The binder covers a surface of loops and an adjoining helix on its target, a bacterial HIT domain-containing protein. That binder is a nanobody, with three binding loops (CDR1, CDR2 and CDR3) set on a framework. All structures here are computed, and every shift in binding is a prediction rather than a measurement.

Target sequence: MKSDPKECLYCQNNETLHNLMIEFAELSVSRVFLFKEQTYRGRCLVAYKDHANDLNELSDEDRNAFMEDVTRVTRAMQKAFNPEKINYGAYSDKLSHLHFHLAPKYVDGPDYGGTFQMNPGKVYLTDAEYQELIEAVKKEL

Starting nanobody: EVQLVESGGGVVQPGGSLRLSCVASRITKIPAFMAWYRQTPGNQRDWLATIYLNGVAFYADSVKGRFTVSRDNAKNTVYLQMNSLRPEDTALYYCRDSLRNYWGQGTLVTVSS

Residues are numbered sequentially along each chain, not by an antibody scheme. Every change is made in the nanobody, and each variant is compared with the reference, the best design up to that point.

## Positions 52 and 96

Problem: What does Y52->D/R96->N do, in CDR2 and CDR3?

Solution: The variant comes out behind in the prediction and cannot be placed reliably on the target. In the reference, Y52 hydrogen-bonds to the target's T39 backbone and rests on V123, while R96 forms a salt bridge with target D108. Losing the ring, the positive charge or both could be responsible.

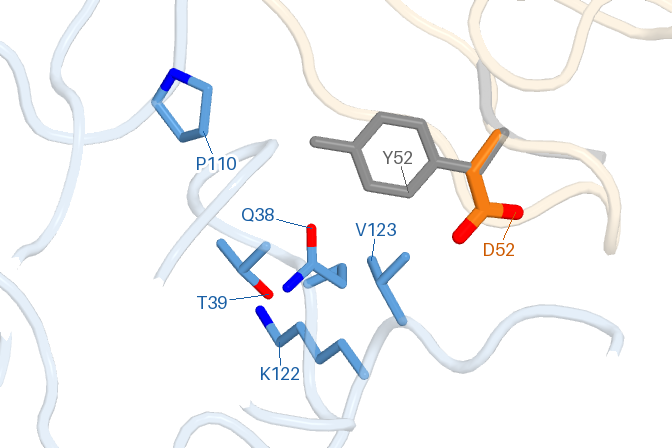
Y52->D laid onto the earlier pose near target T39 and V123, with old side chains gray, new ones orange and target residues blue. In every panel, a dashed line is a polar contact in that particular model; only those that persist from model to model count as bonds in the text.

## Position 100

Problem: How does R100->H fare in CDR3?

Solution: It is predicted to bind more tightly and becomes the reference. A salt bridge with target E132 gives way to a hydrogen bond, and the binder's L99 stops touching E132. These contacts alone do not explain the gain.

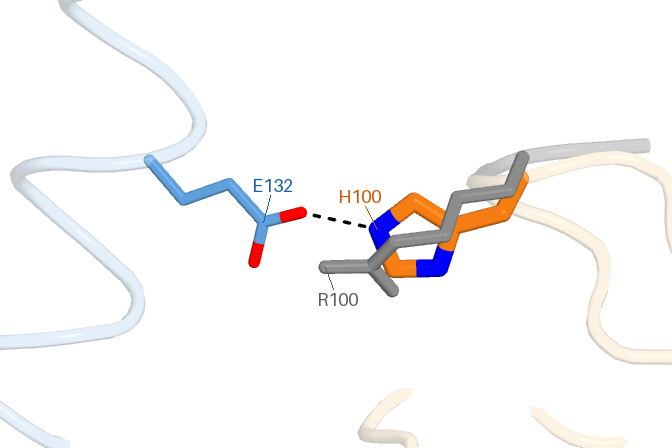
R100->H beside target E132.

## Positions 53 and 99

Problem: What follows from L53->R/L99->F, in CDR2 and CDR3?

Solution: The pair comes out ahead in the prediction and is carried forward. L53 only grazes target T126 and E129, whereas arginine forms a salt bridge with E129. F99 keeps leucine's contacts with target R41, F81 and L133 and adds E132 and A136. Either change could help, even though the binder's K29 loses its salt bridge with E132.

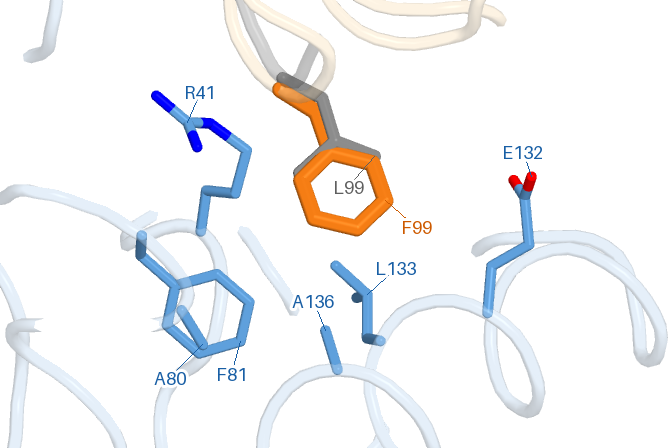
L99->F among target R41, F81, E132, L133 and A136.

## Positions 33 and 98

Problem: What happens with F33->I/S98->D, in CDR1 and CDR3?

Solution: Predicted binding is far weaker, with no dependable placement. In the reference, F33 lies against target R41 and L125, and S98 hydrogen-bonds to target D108. Aspartate may repel D108, and isoleucine may fit less well than a flat ring.

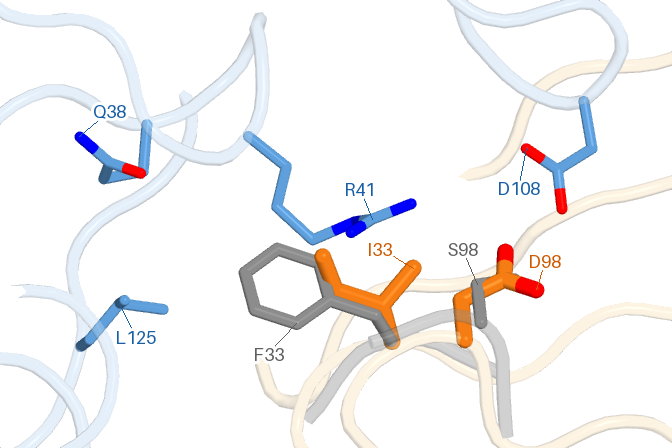
F33->I/S98->D laid onto the earlier pose near target R41, D108 and L125.

## Positions 32 and 53

Problem: What is the effect of A32->V/R53->L, in CDR1 and CDR2?

Solution: This variant falls far behind in the prediction. Valine touches target E129 as alanine does, but leucine gives up the salt bridge there, and the binder's F99 leaves target R41. The lost charge pair is a plausible cause, though valine's bulk may contribute.

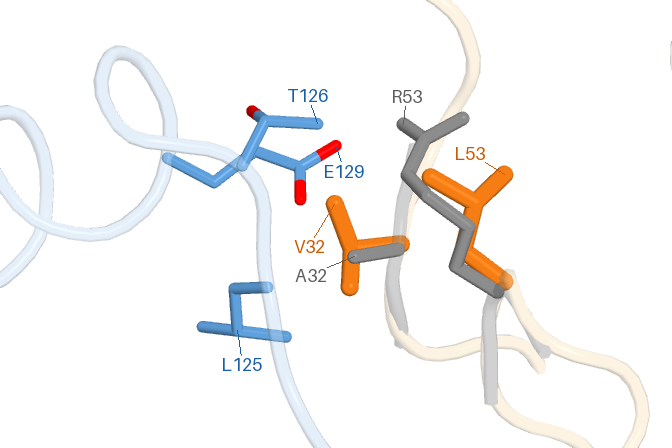
A32->V/R53->L near target L125, T126 and E129.

## Positions 50 and 100

Problem: How does T50->K/H100->R compare, in CDR2 and CDR3?

Solution: It is predicted to bind far more weakly, and its position on the target is uncertain. The reference's T50 hydrogen-bonds to the target's D108 backbone, where a long lysine may not fit. The variant also gives up H100, which hydrogen-bonds to target E132, for the arginine that fared worse earlier.

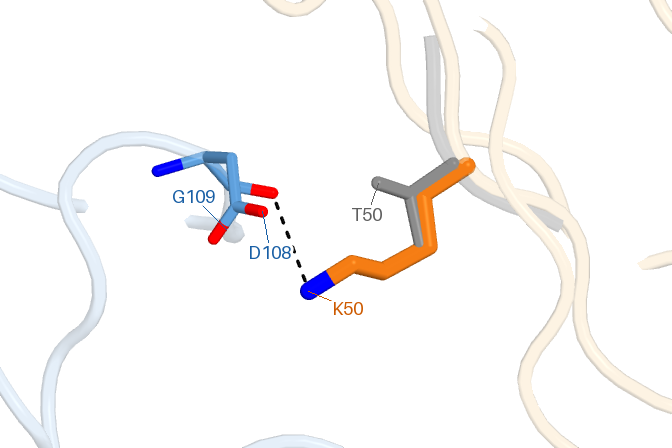
T50->K beside target D108 and G109.

## Position 99

Problem: What does F99->V do in CDR3?

Solution: The prediction puts it far behind. Valine keeps contact with target R41 but loses F81, E132, L133 and A136. This lone change suggests that the largely hydrophobic patch needs a side chain with more reach.

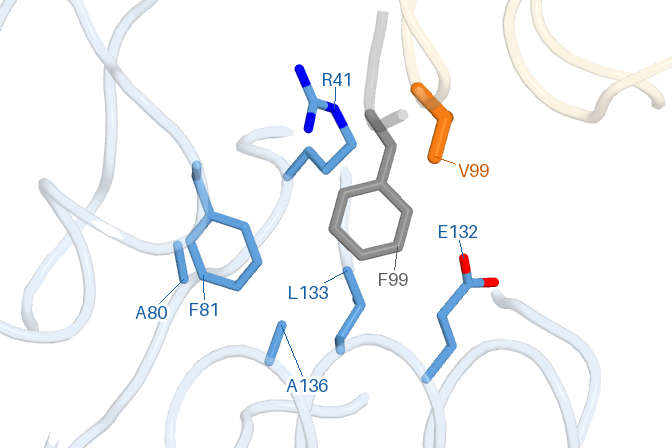
F99->V among target R41, F81, E132, L133 and A136.

## Positions 98 and 99

Problem: What comes of S98->V/F99->M, both in CDR3?

Solution: Weaker binding is predicted. Valine has no hydroxyl to bond with target D108 and merely brushes R41. Methionine meets target E129, E132 and L133 but loses R41, F81 and A136, so both changes may cost something.

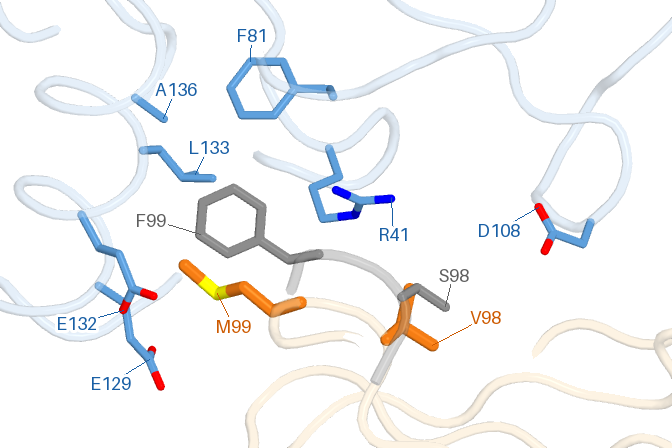
S98->V/F99->M near target R41, F81, D108 and L133.

## Positions 58 and 99

Problem: How does F58->L/F99->L fare, in CDR2 and CDR3?

Solution: It comes out far behind in the prediction. L58 still touches target P110 and adds G109, while L99 meets R41, E129 and L133 but loses F81, E132 and A136. The binder's V56 also leaves target K122 and V123. Leucine may be a poor substitute for a ring at either site.

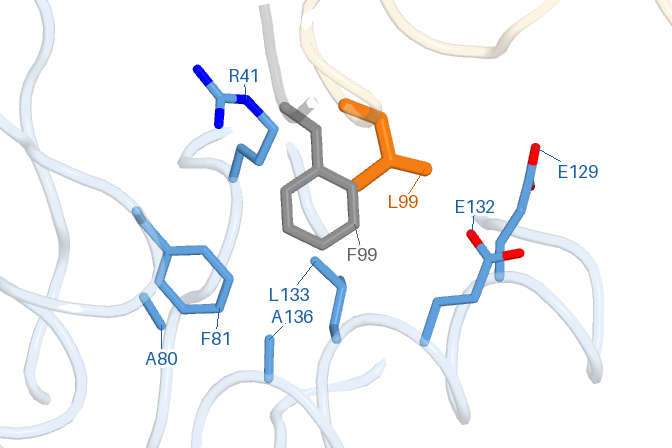
F99->L among target R41, F81, E129 and L133.

## Position 58

Problem: What happens with F58->N in CDR2?

Solution: Much weaker binding is predicted. Asparagine still touches target P110, but the binder's Y52, R53 and V56 lose packing against target T39, E129 and V123, respectively. An aromatic ring probably suits the proline better and may help seat the rest of CDR2.

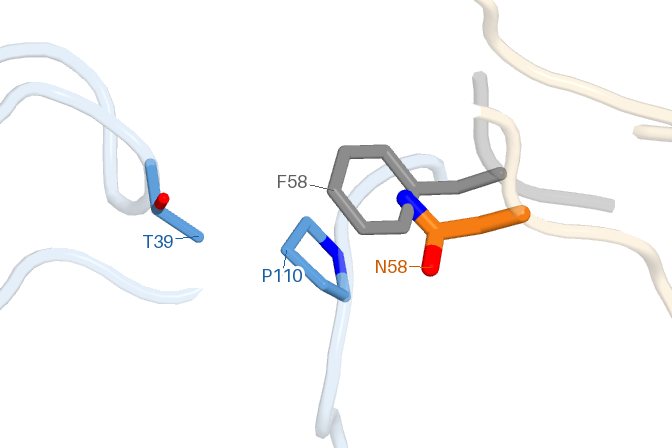
F58->N beside target T39 and P110.

## Positions 30 and 33

Problem: What does I30->P/F33->Y do, both in CDR1?

Solution: The variant is predicted to bind more tightly and becomes the reference. Y33 keeps the ring's contacts with target R41 and L125, adds V123 and hydrogen-bonds to the Q38 backbone. The binder's Y52 shifts from target T39 toward K122. Position 30 has no lasting target contact either way, but proline could stiffen the loop, so tyrosine cannot take sole credit.

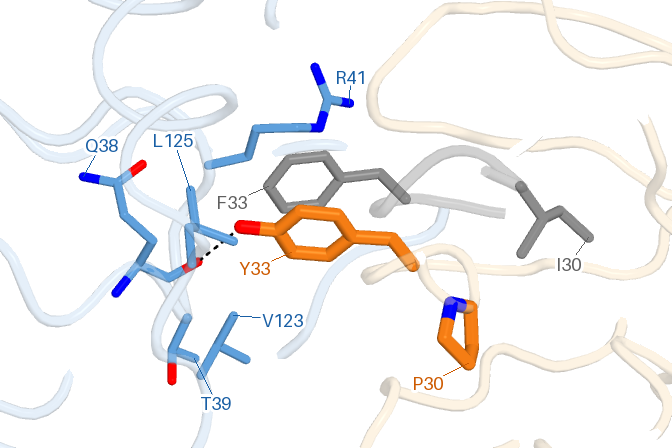
I30->P/F33->Y with target Q38, R41, V123 and L125.

## Positions 29 and 53

Problem: What follows from K29->R/R53->T, in CDR1 and CDR2?

Solution: The pair comes out behind in the prediction. Position 29 trades contact with target T126 for a salt bridge with E132, while position 53 trades its salt bridge with E129 for a hydrogen bond and packing. The binder's Y33 also loses its hold on target Q38 and V123. The new salt bridge apparently does not cover these losses.

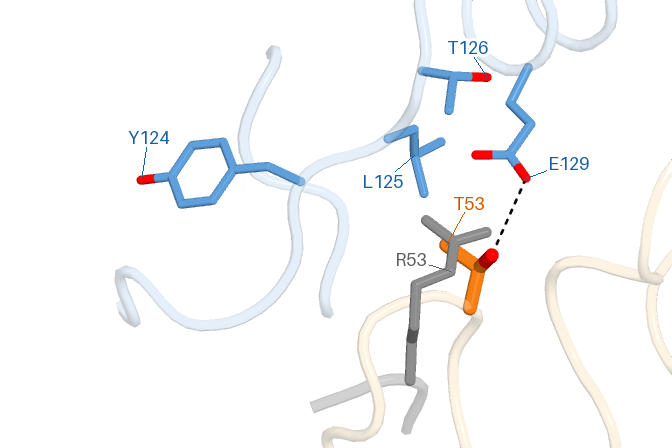
R53->T near target T126 and E129.

## Position 52

Problem: How does Y52->W compare in CDR2?

Solution: Predicted binding is about level, and the reference keeps tyrosine. Tryptophan retains target K122 and V123 and adds T39 and P110, while the binder's F58 loses contact with target D108. Either ring seems to fit, with no clear reward for the larger one.

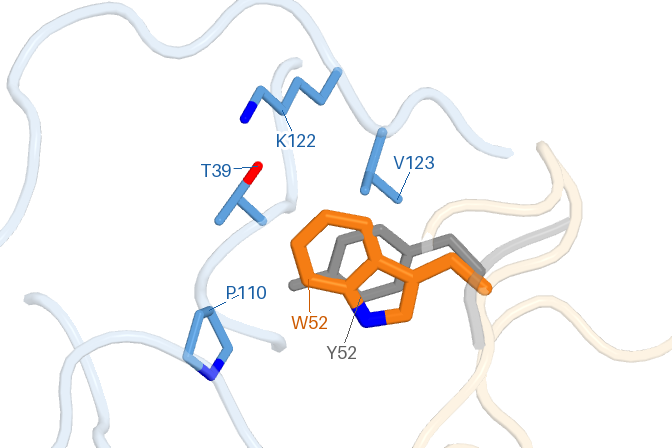
Y52->W among target T39, P110, K122 and V123.

## Positions 54 and 98

Problem: What is the effect of N54->D/S98->G, in CDR2 and CDR3?

Solution: The variant is predicted to bind far more weakly. N54's hydrogen bond to the target's K122 backbone disappears, probably because aspartate cannot donate one. Glycine keeps a backbone hydrogen bond to target R41 but loses serine's bond to D108. Either loss could matter.

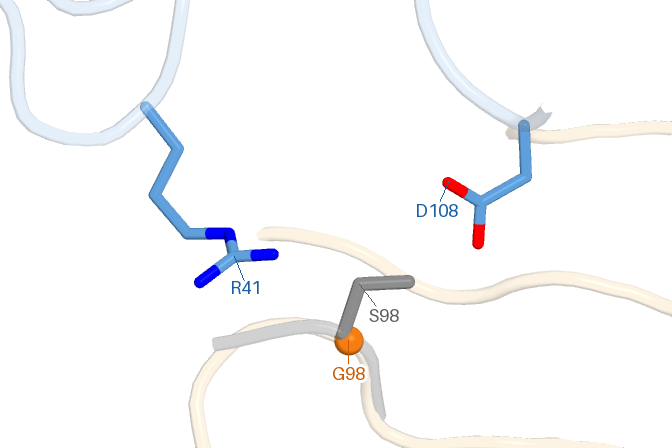
S98->G near target R41 and D108.

## Positions 33 and 98

Problem: What comes of Y33->M/S98->K, in CDR1 and CDR3?

Solution: It lands far behind in the prediction. Methionine retains only target R41, losing Q38, V123 and L125. Lysine gains a salt bridge with target D108 and bonds to its backbone, but the backbone bond to R41 goes. A matching charge does not rescue this pair.

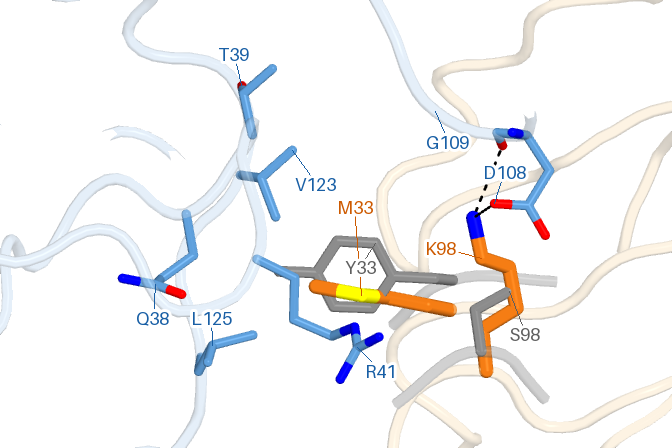
Y33->M/S98->K near target Q38, R41, D108, V123 and L125.

## Positions 33 and 58

Problem: What happens with Y33->D/F58->L, in CDR1 and CDR2?

Solution: Predicted binding weakens greatly, and no trustworthy placement emerges. The variant removes Y33's ring from target R41, V123 and L125, along with its bond to Q38, and F58's ring from D108, G109 and P110. Aspartate probably suits the hydrophobic neighbours poorly, though its effect cannot be separated from leucine's.

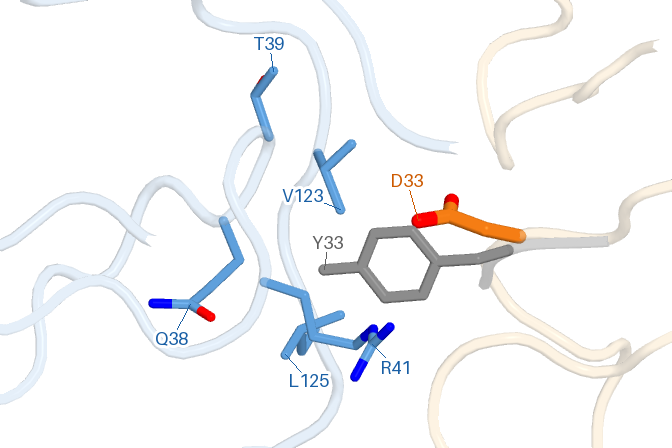
Y33->D laid onto the earlier pose near target Q38, R41, V123 and L125.

## What the target wants

The best design carries I30->P/F33->Y/L53->R/L99->F/R100->H. It comes out far ahead of the start in the prediction, with a confidently modelled interface.

Final nanobody: EVQLVESGGGVVQPGGSLRLSCVASRITKPPAYMAWYRQTPGNQRDWLATIYRNGVAFYADSVKGRFTVSRDNAKNTVYLQMNSLRPEDTALYYCRDSFHNYWGQGTLVTVSS

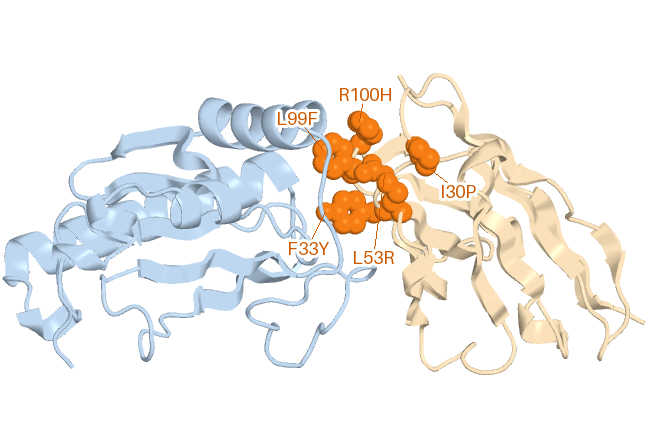
The whole final complex, with the target pale blue, the binder pale orange and side chains that differ from the start as orange spheres.

The predictions favor aromatic rings at several binder positions: F99 against target R41 and L133, F58 against P110, tyrosine or tryptophan at 52 against K122 and V123, and Y33 over R41, V123 and L125 with a bond to Q38. Single changes support this at 58 and 99, while the evidence at 33 comes only from paired changes.

Target D108 is the polar hub, held by the binder's Y37, T50, R96 and S98, with A35 and W47 packed around it. The favored design also pairs R53 with target E129 and uses N54 to bond to the K122 backbone. Histidine is preferred to arginine at 100, although it shows no steady contact in the final model.

The predictions argue against giving up the rings for smaller or non-aromatic side chains. More tentatively, since these changes come in pairs, they argue against removing the charge at 53 or 96, or replacing the small hydroxyl side chains at 50 and 98, even with a lysine whose charge complements target D108.